# Designing a minibinder for a DUF4406 domain-containing protein from Eubacteriales

Target sequence: MTQTKGVVYLAGPISSNLDGYQREFSIARELVRGAGYTTVDSTFLPLGLKENDYMRISLAVLEAADTVVALKGWTHSQGAQIEWAYAQRTGKRRLTLAQFCEENNILNAPEDTEVGKREKAG

Starting binder sequence: MIPVYEEEMTEEEYDAQFDFFINNPFKFMDFVHEKAGKKVIPQFEEEDGKVILRIYKQEDFEQ

Every structure and outcome here comes from computational prediction, and no binding has been measured.

## 1. F21E+H33T

Will the target be bound less tightly after F21E+H33T? Yes, less tightly, the prediction says.

In the binder's first helix, F21 rests against target I82, A85 and Y86, while H33, in the second helix, only grazes target Q78. The mutant cannot be placed reliably, so its contacts are unknown. A charge facing that nonpolar patch is a plausible cost, though H33T may contribute.

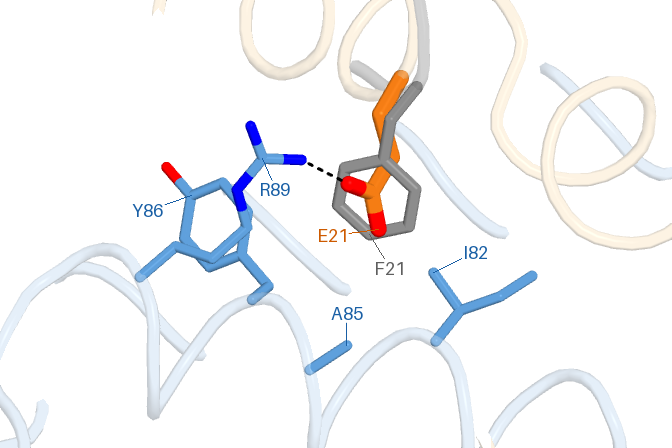
F21E beside target I82, A85, Y86 and R89, with the old side chain gray, the new one orange and target residues blue. These views use one predicted model apiece and draw its polar contacts as dashes; a bond that most other predictions lack is treated as absent in the text.

## 2. E45I+E46D

In which direction does E45I+E46D push predicted binding? Downward.

Both glutamates lie in the binder's second strand, E45 brushing target Q88 and E46 brushing target R89. One substitution removes a charge and the other shortens its reach. The mutant's position on the target is uncertain, and such faint original contacts do not explain the decline.

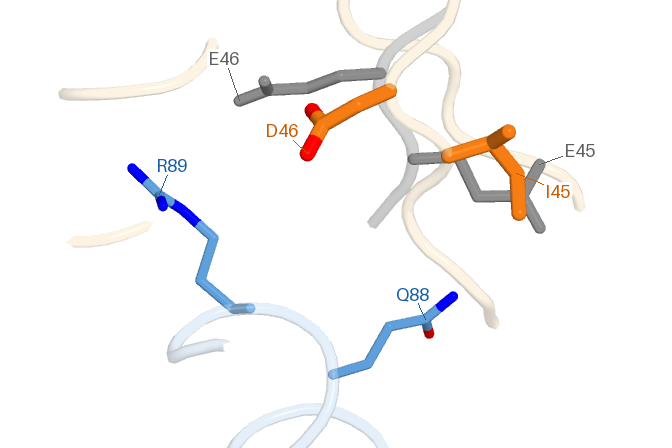
E45I+E46D with target Q88 and R89.

## 3. F26A+Q58D

Should F26A+Q58D bind worse than the best design so far? Yes, it is expected to bind worse.

F26, in the binder's second helix, lies across target E51, M55, Q78 and I82. Binder loop residue Q58 hydrogen-bonds to target H76 and the backbone of T75. Alanine removes the ring, and aspartate replaces an amide with an acid that normally cannot donate a hydrogen bond. With no dependable model of the complex, neither can be singled out.

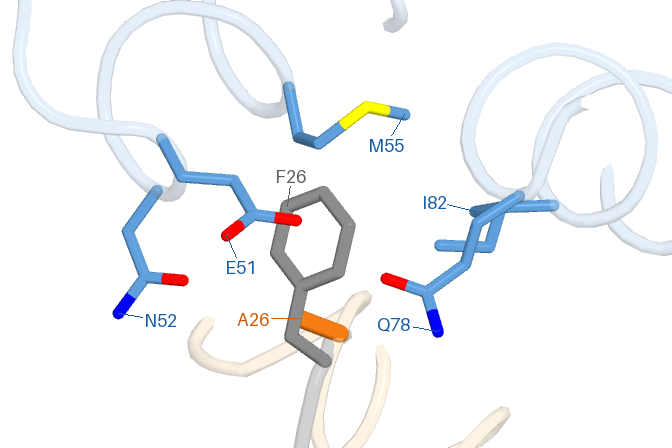
F26A with target E51, N52, M55, Q78 and I82.

## 4. F18W+P25I

Does F18W+P25I leave the target bound more firmly? No, far less firmly in the prediction.

Binder F18 leans on target Y86 and R89, and binder P25, in the second helix, meets target M55 and I82. The substitutions stay nonpolar but add bulk, and isoleucine lacks proline's backbone constraint. Crowding or a reshaped helix could be responsible, but the modelled arrangement is too uncertain to tell.

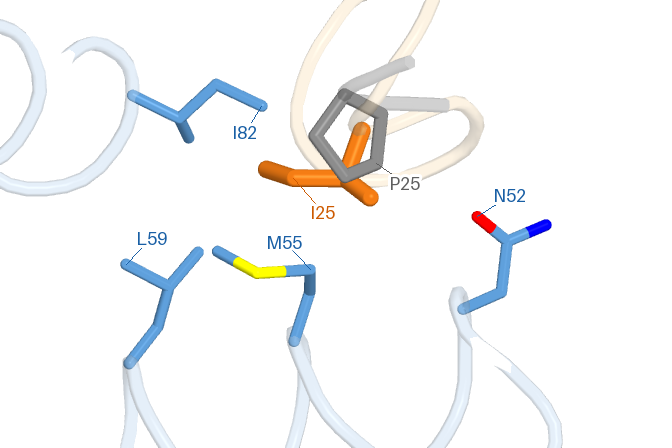
P25I with target N52, M55, L59 and I82.

## 5. M29L+Q58H

Does M29L+Q58H hurt binding? Yes, it is predicted to hurt.

M29 reaches from the binder's second helix to target Q81 and I82. Leucine is branched and less flexible, while histidine puts a rigid ring where binder Q58 bonds to target T75 and H76. Either could disturb the fit, and no trustworthy placement emerges. The starting binder remains the best design so far.

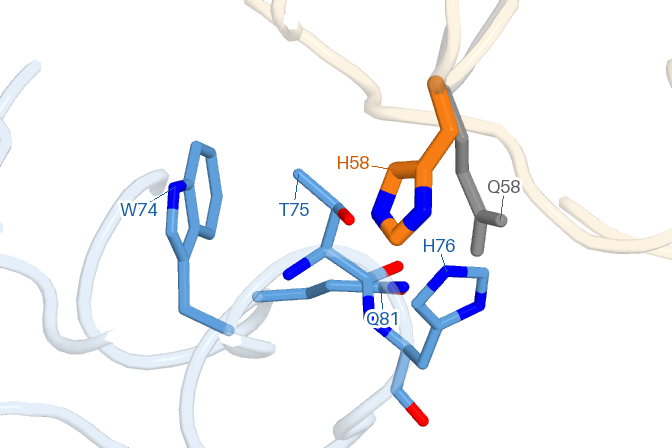
Q58H, with the mutant laid onto the earlier design's pose, near target W74, T75, H76 and Q81.

## 6. Q43E+Q58N

Is Q43E+Q58N a gain-of-affinity pair? Yes, predicted affinity improves greatly.

In the binder's second strand, Q43 hydrogen-bonds to target W84 and R94. E43 keeps the W84 bond, adds one to target Q88 and forms a salt bridge with R94. The shorter binder N58 still holds the target's T75 backbone, though its bond to H76 is absent in this model.

Elsewhere, binder Y14 and Q17 gain hydrogen bonds to target R89, binder D15 loses its salt bridge there, and binder F18 reaches target T90. Pairing an acid with R94 is an appealing explanation, but the substitutions are not tested apart. Both are carried forward.

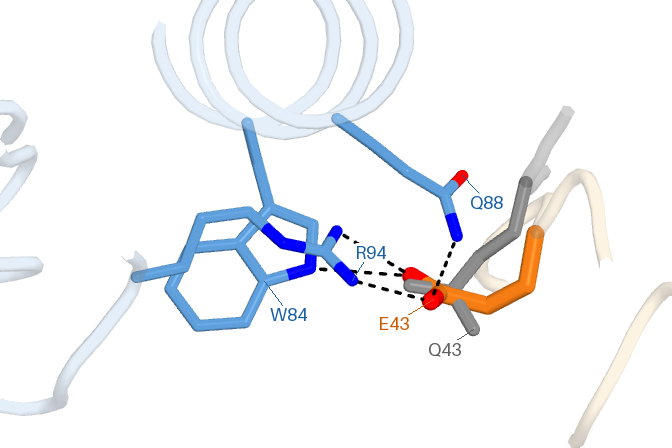
Q43E with target W84, Q88 and R94.

## 7. F21L

Will the target be bound less tightly after F21L? No, more tightly, according to the model.

Leucine keeps the ring's contacts with target I82 and Y86 and gives up A85. Binder P25 gains contact with target N52 and M55, and binder D15 recovers its salt bridge with target R89 as binder Y14 and Q17 lose their hydrogen bonds to it. A smaller hydrophobic side chain that still spans the patch may let the helices settle better. F21L joins the best design so far.

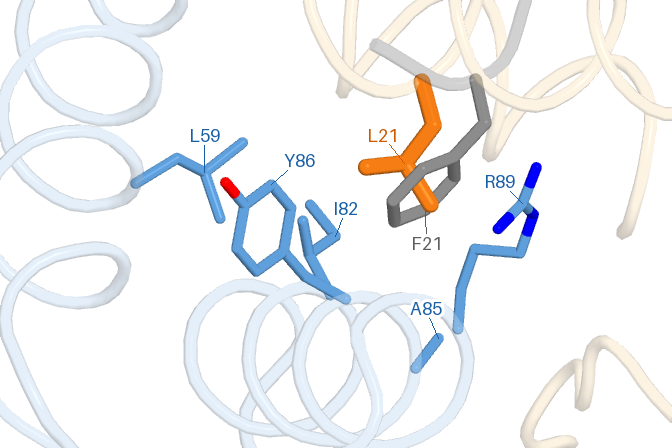
F21L with target L59, I82, A85, Y86 and R89.

## 8. Q17M+V51Y

Which way does Q17M+V51Y push computed binding? Upward.

Position 17 is in the binder's first helix and position 51 in its third strand. Neither makes lasting contact with the target before or after, so the interface does not explain the gain. An effect on the binder's own fold is possible. Both substitutions are kept.

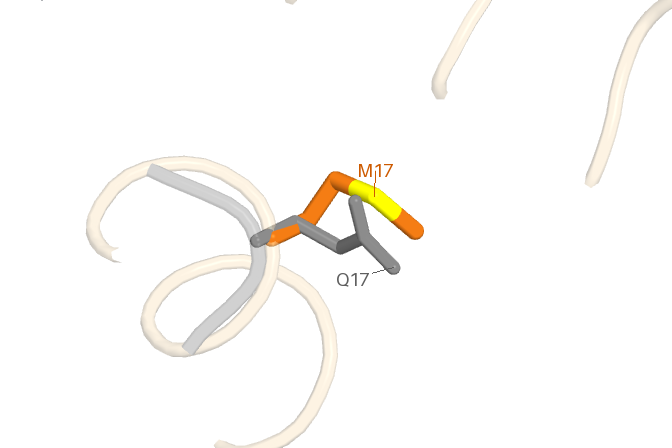
Q17M, with no target residue close enough to be drawn.

## 9. D15E+L21S

Is D15E+L21S expected to bind worse than the best design so far? Yes, far worse.

In the binder's first helix, the longer E15 loses the salt bridge to target R89. The small, polar S21 leaves target Y86 and hardly reaches I82. Binder F18, F26 and E43 also shed contacts, while I22 and M29 pick some up. Mutant 6 improves despite losing the same salt bridge, which makes the uncovered hydrophobic patch the likelier cause, without proving it.

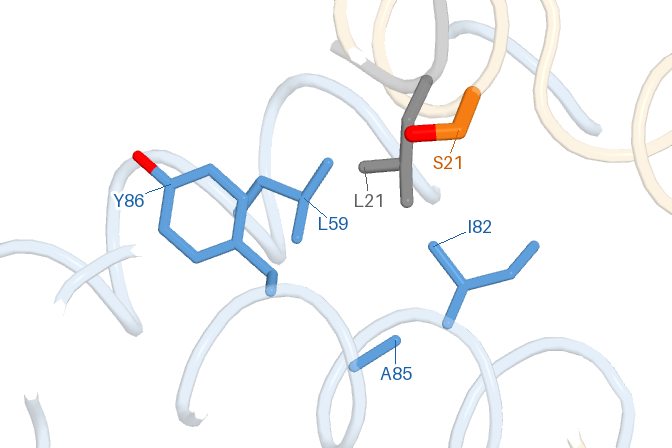
L21S with target L59, I82, A85 and Y86.

## 10. E43D

Does E43D leave the target bound more firmly? No, about as firmly in the prediction.

The shorter acid retains the salt bridge with target R94 and still lies against Q88, but loses the hydrogen bonds to W84 and Q88. Binder F44 trades its backbone bond to target Q88 for contact with A85. This suggests that the charge matters more than the exact hydrogen bonding. E43 stays.

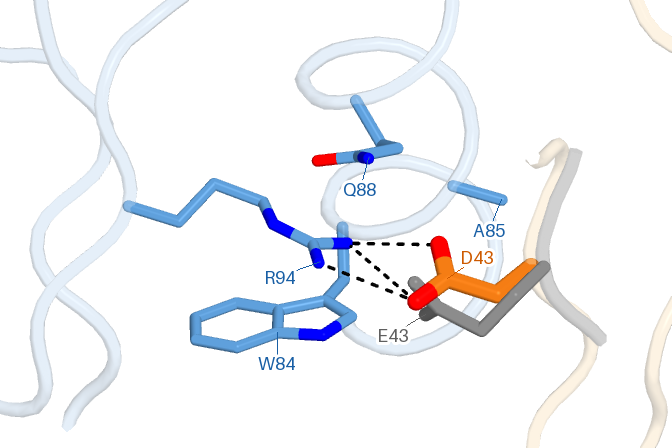
E43D with target W84, A85, Q88 and R94.

## 11. P42M

Does P42M hurt the binder's hold? Yes, predicted binding suffers badly.

P42, in the binder's second strand, just skims target A85. Methionine reaches target Q81, but neighboring binder I41 loses that contact, and binder F18 and F26 part from target T90 and I82. Proline may shape the strand so that the surrounding residues fit, a role that a new contact cannot replace.

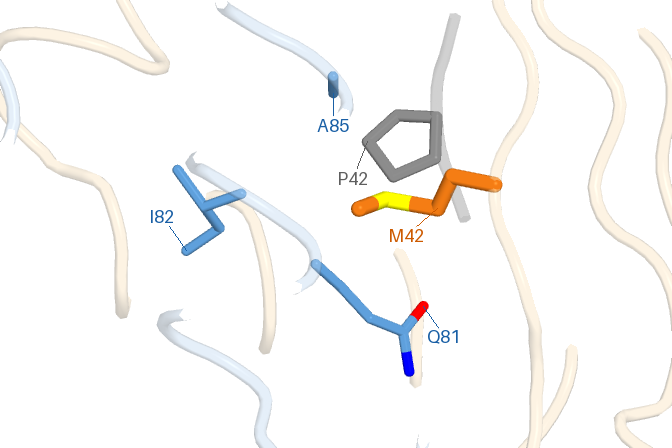
P42M with target Q81, I82 and A85.

## 12. F26E

Is F26E a gain-of-affinity substitution? No, predicted affinity is essentially unchanged.

Glutamate abandons the ring's contacts with target M55, Q78 and I82. It sits against target E51 and N52 and preserves the backbone hydrogen bond to N52, while binder M29 picks up target Q78. Despite its broad footprint, the ring appears dispensable here, so the decline in mutant 3 cannot simply be assigned to its removal. F26 is retained.

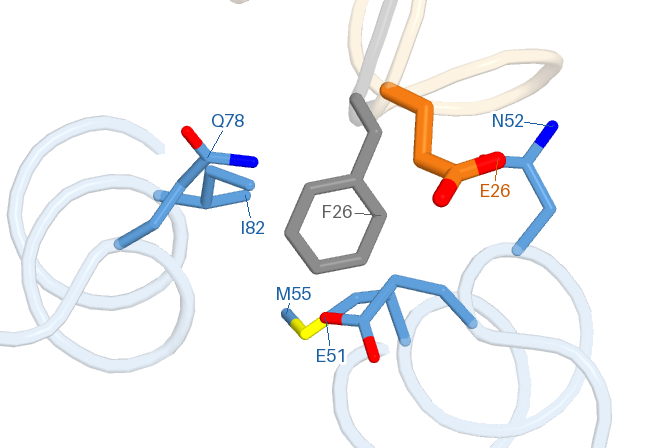
F26E with target E51, N52, M55, Q78 and I82.

## 13. L21V

Will the target be held less tightly after L21V? Yes, much less tightly, by the model's estimate.

Valine is hydrophobic but shorter than leucine. It loses target Y86 and only grazes I82, while binder F44 gains contact with target A85. This lone substitution suggests that position 21 needs reach as well as nonpolar character, in keeping with the serine of mutant 9.

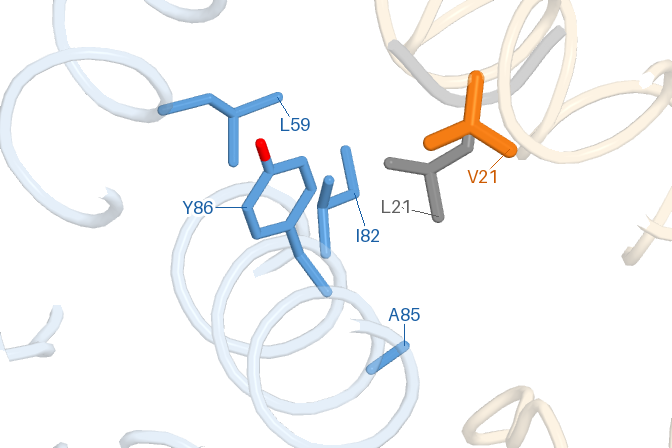
L21V with target L59, I82, A85 and Y86.

## 14. F61E+Q63T

Where does F61E+Q63T send predicted binding? Sharply downward.

In the binder's terminal loop, F61 rests on target W74, whereas E61 merely brushes target H76. T63 loses the faint contacts of Q63 with target T96 and Q99. Between them, binder E62 lets go of target T75 and H76. The aromatic pairing probably anchors this tail, though its effect cannot be separated from that of Q63T.

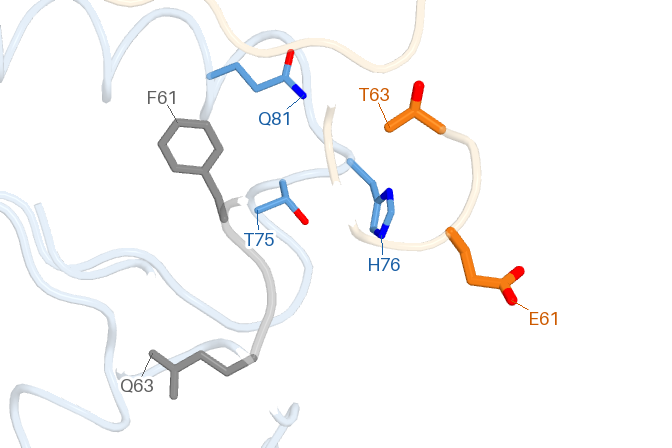
F61E+Q63T, with the old binder laid onto the new pose, near target T75, H76 and Q81.

## 15. E45T

Should E45T bind worse than the best design so far? Yes, the prediction is for weaker binding.

Threonine, like the glutamate it replaces, only skirts target Q88, so the contacts offer no explanation. Mutant 2 also removes this acid and also declines. A longer-range attraction to the target's arginines is one possibility.

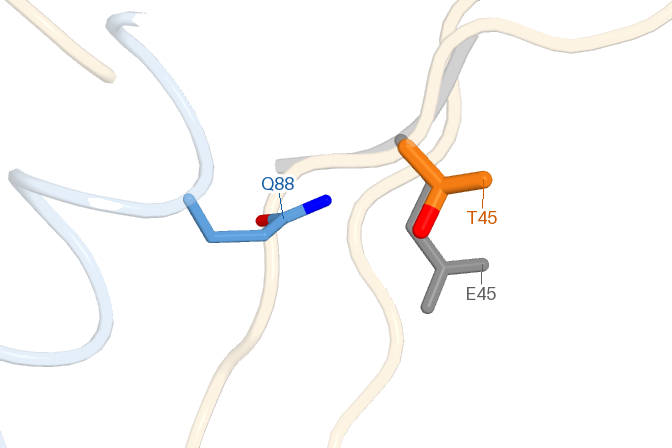
E45T with target Q88.

## 16. N58H+E62D

Does N58H+E62D give a firmer grip on the target? No, the modelled grip is far weaker.

In the best design so far, binder N58 and E62 both hydrogen-bond to target T75 and H76. H58 keeps those bonds, lies against H76 and adds a bond to target Q81. The shorter D62 bonds only to T75 and no longer nestles against it. Lost reach at 62 may outweigh the additions, but histidine at 58 also features in the weaker mutant 5, so either could be the cause.

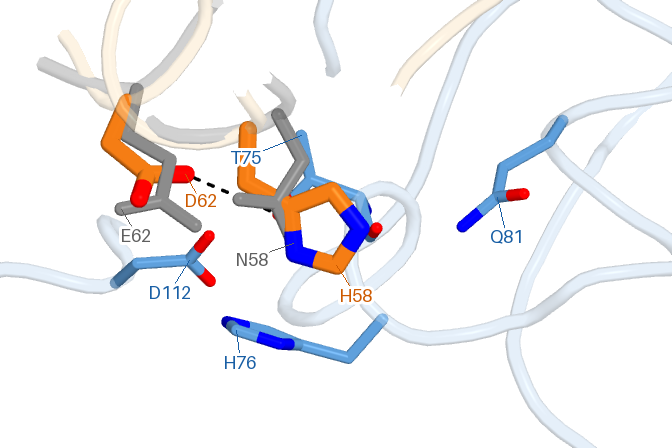
N58H+E62D with target T75, H76, Q81 and D112.

## 17. L21Y+P25K

Does L21Y+P25K harm binding? Yes, the predicted harm is large.

Binder Y21 keeps target I82 but loses Y86. Binder K25 forms a salt bridge with target E51 and stays on I82, yet gives up the proline's contacts with N52 and M55. Binder F18, I22 and M29 find new partners, while F26 slips off target M55 and I82. The helices seem to shift, and the new charge pair evidently does not compensate. Either substitution could drive this.

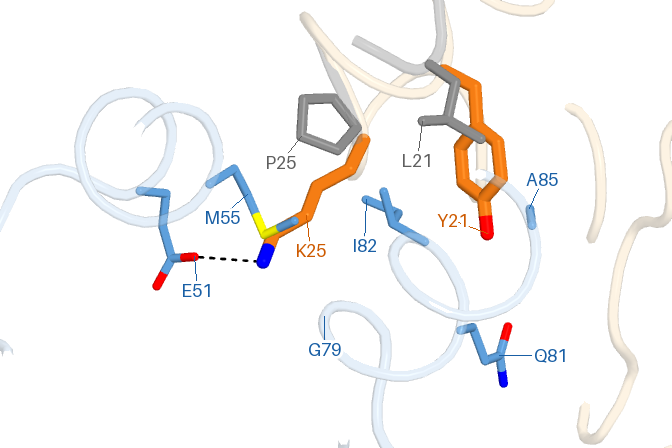
L21Y+P25K, with the old binder laid onto the new pose, near target E51, M55, Q81, I82 and A85.

## 18. P42S+E43N

Is P42S+E43N a gain-of-affinity combination? No, computed affinity falls steeply.

Serine, like proline, has only a glancing contact with target A85. Neutral N43 stays against target Q88 but loses the salt bridge to R94 and the hydrogen bonds to W84 and Q88. The similarly sized D43 is tolerated, which points toward the missing charge. However, replacing P42 alone is costly in mutant 11, so both may contribute.

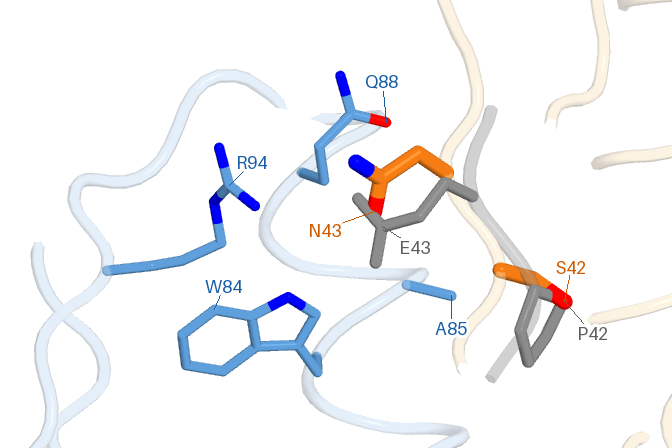
P42S+E43N with target W84, A85, Q88 and R94.

## What this target wants from a binder

The best design overall is mutant 8, carrying Q17M+F21L+Q43E+V51Y+Q58N. It is predicted to bind far better than the starting binder, with a confidently modelled interface.

Final binder sequence: MIPVYEEEMTEEEYDAMFDFLINNPFKFMDFVHEKAGKKVIPEFEEEDGKYILRIYKNEDFEQ

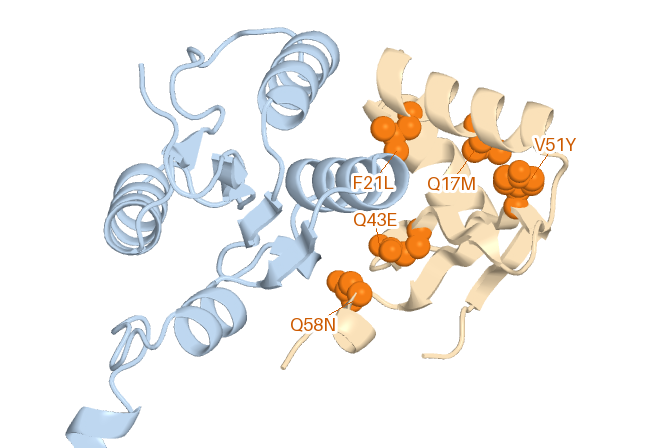
The whole final complex, with the target pale blue, the binder pale orange and side chains that differ from the start as orange spheres.

The predictions favor nonpolar cover over target M55, I82 and Y86, supplied by binder F18, L21, I22, P25 and M29. Leucine at 21 does best, apparently because it spans I82 and Y86 without a ring's bulk. Binder position 26 is more forgiving and accepts glutamate.

Along the binder's strand, they favor an acid at 43 facing target R94, either glutamate or aspartate, with P42 and E45 preserved. Binder I41 covers target W74, T75 and Q81, while Y14, D15 and F44 gather around target R89. In the tail, the favored arrangement is an aromatic F61 against target W74, with polar N58 and E62 bonding to T75 and H76, although evidence there comes only from paired substitutions. Binder M17 and Y51 help as a pair for reasons the contacts do not reveal.

The predictions argue against short or polar side chains at binder position 21, replacing P42 or P25, neutralizing position 43 or 45, and disturbing the tail, with the firmest evidence from L21V, P42M and E45T, each tested alone. They also warn against judging a substitution by an added contact, since new bonds can accompany a much weaker predicted complex.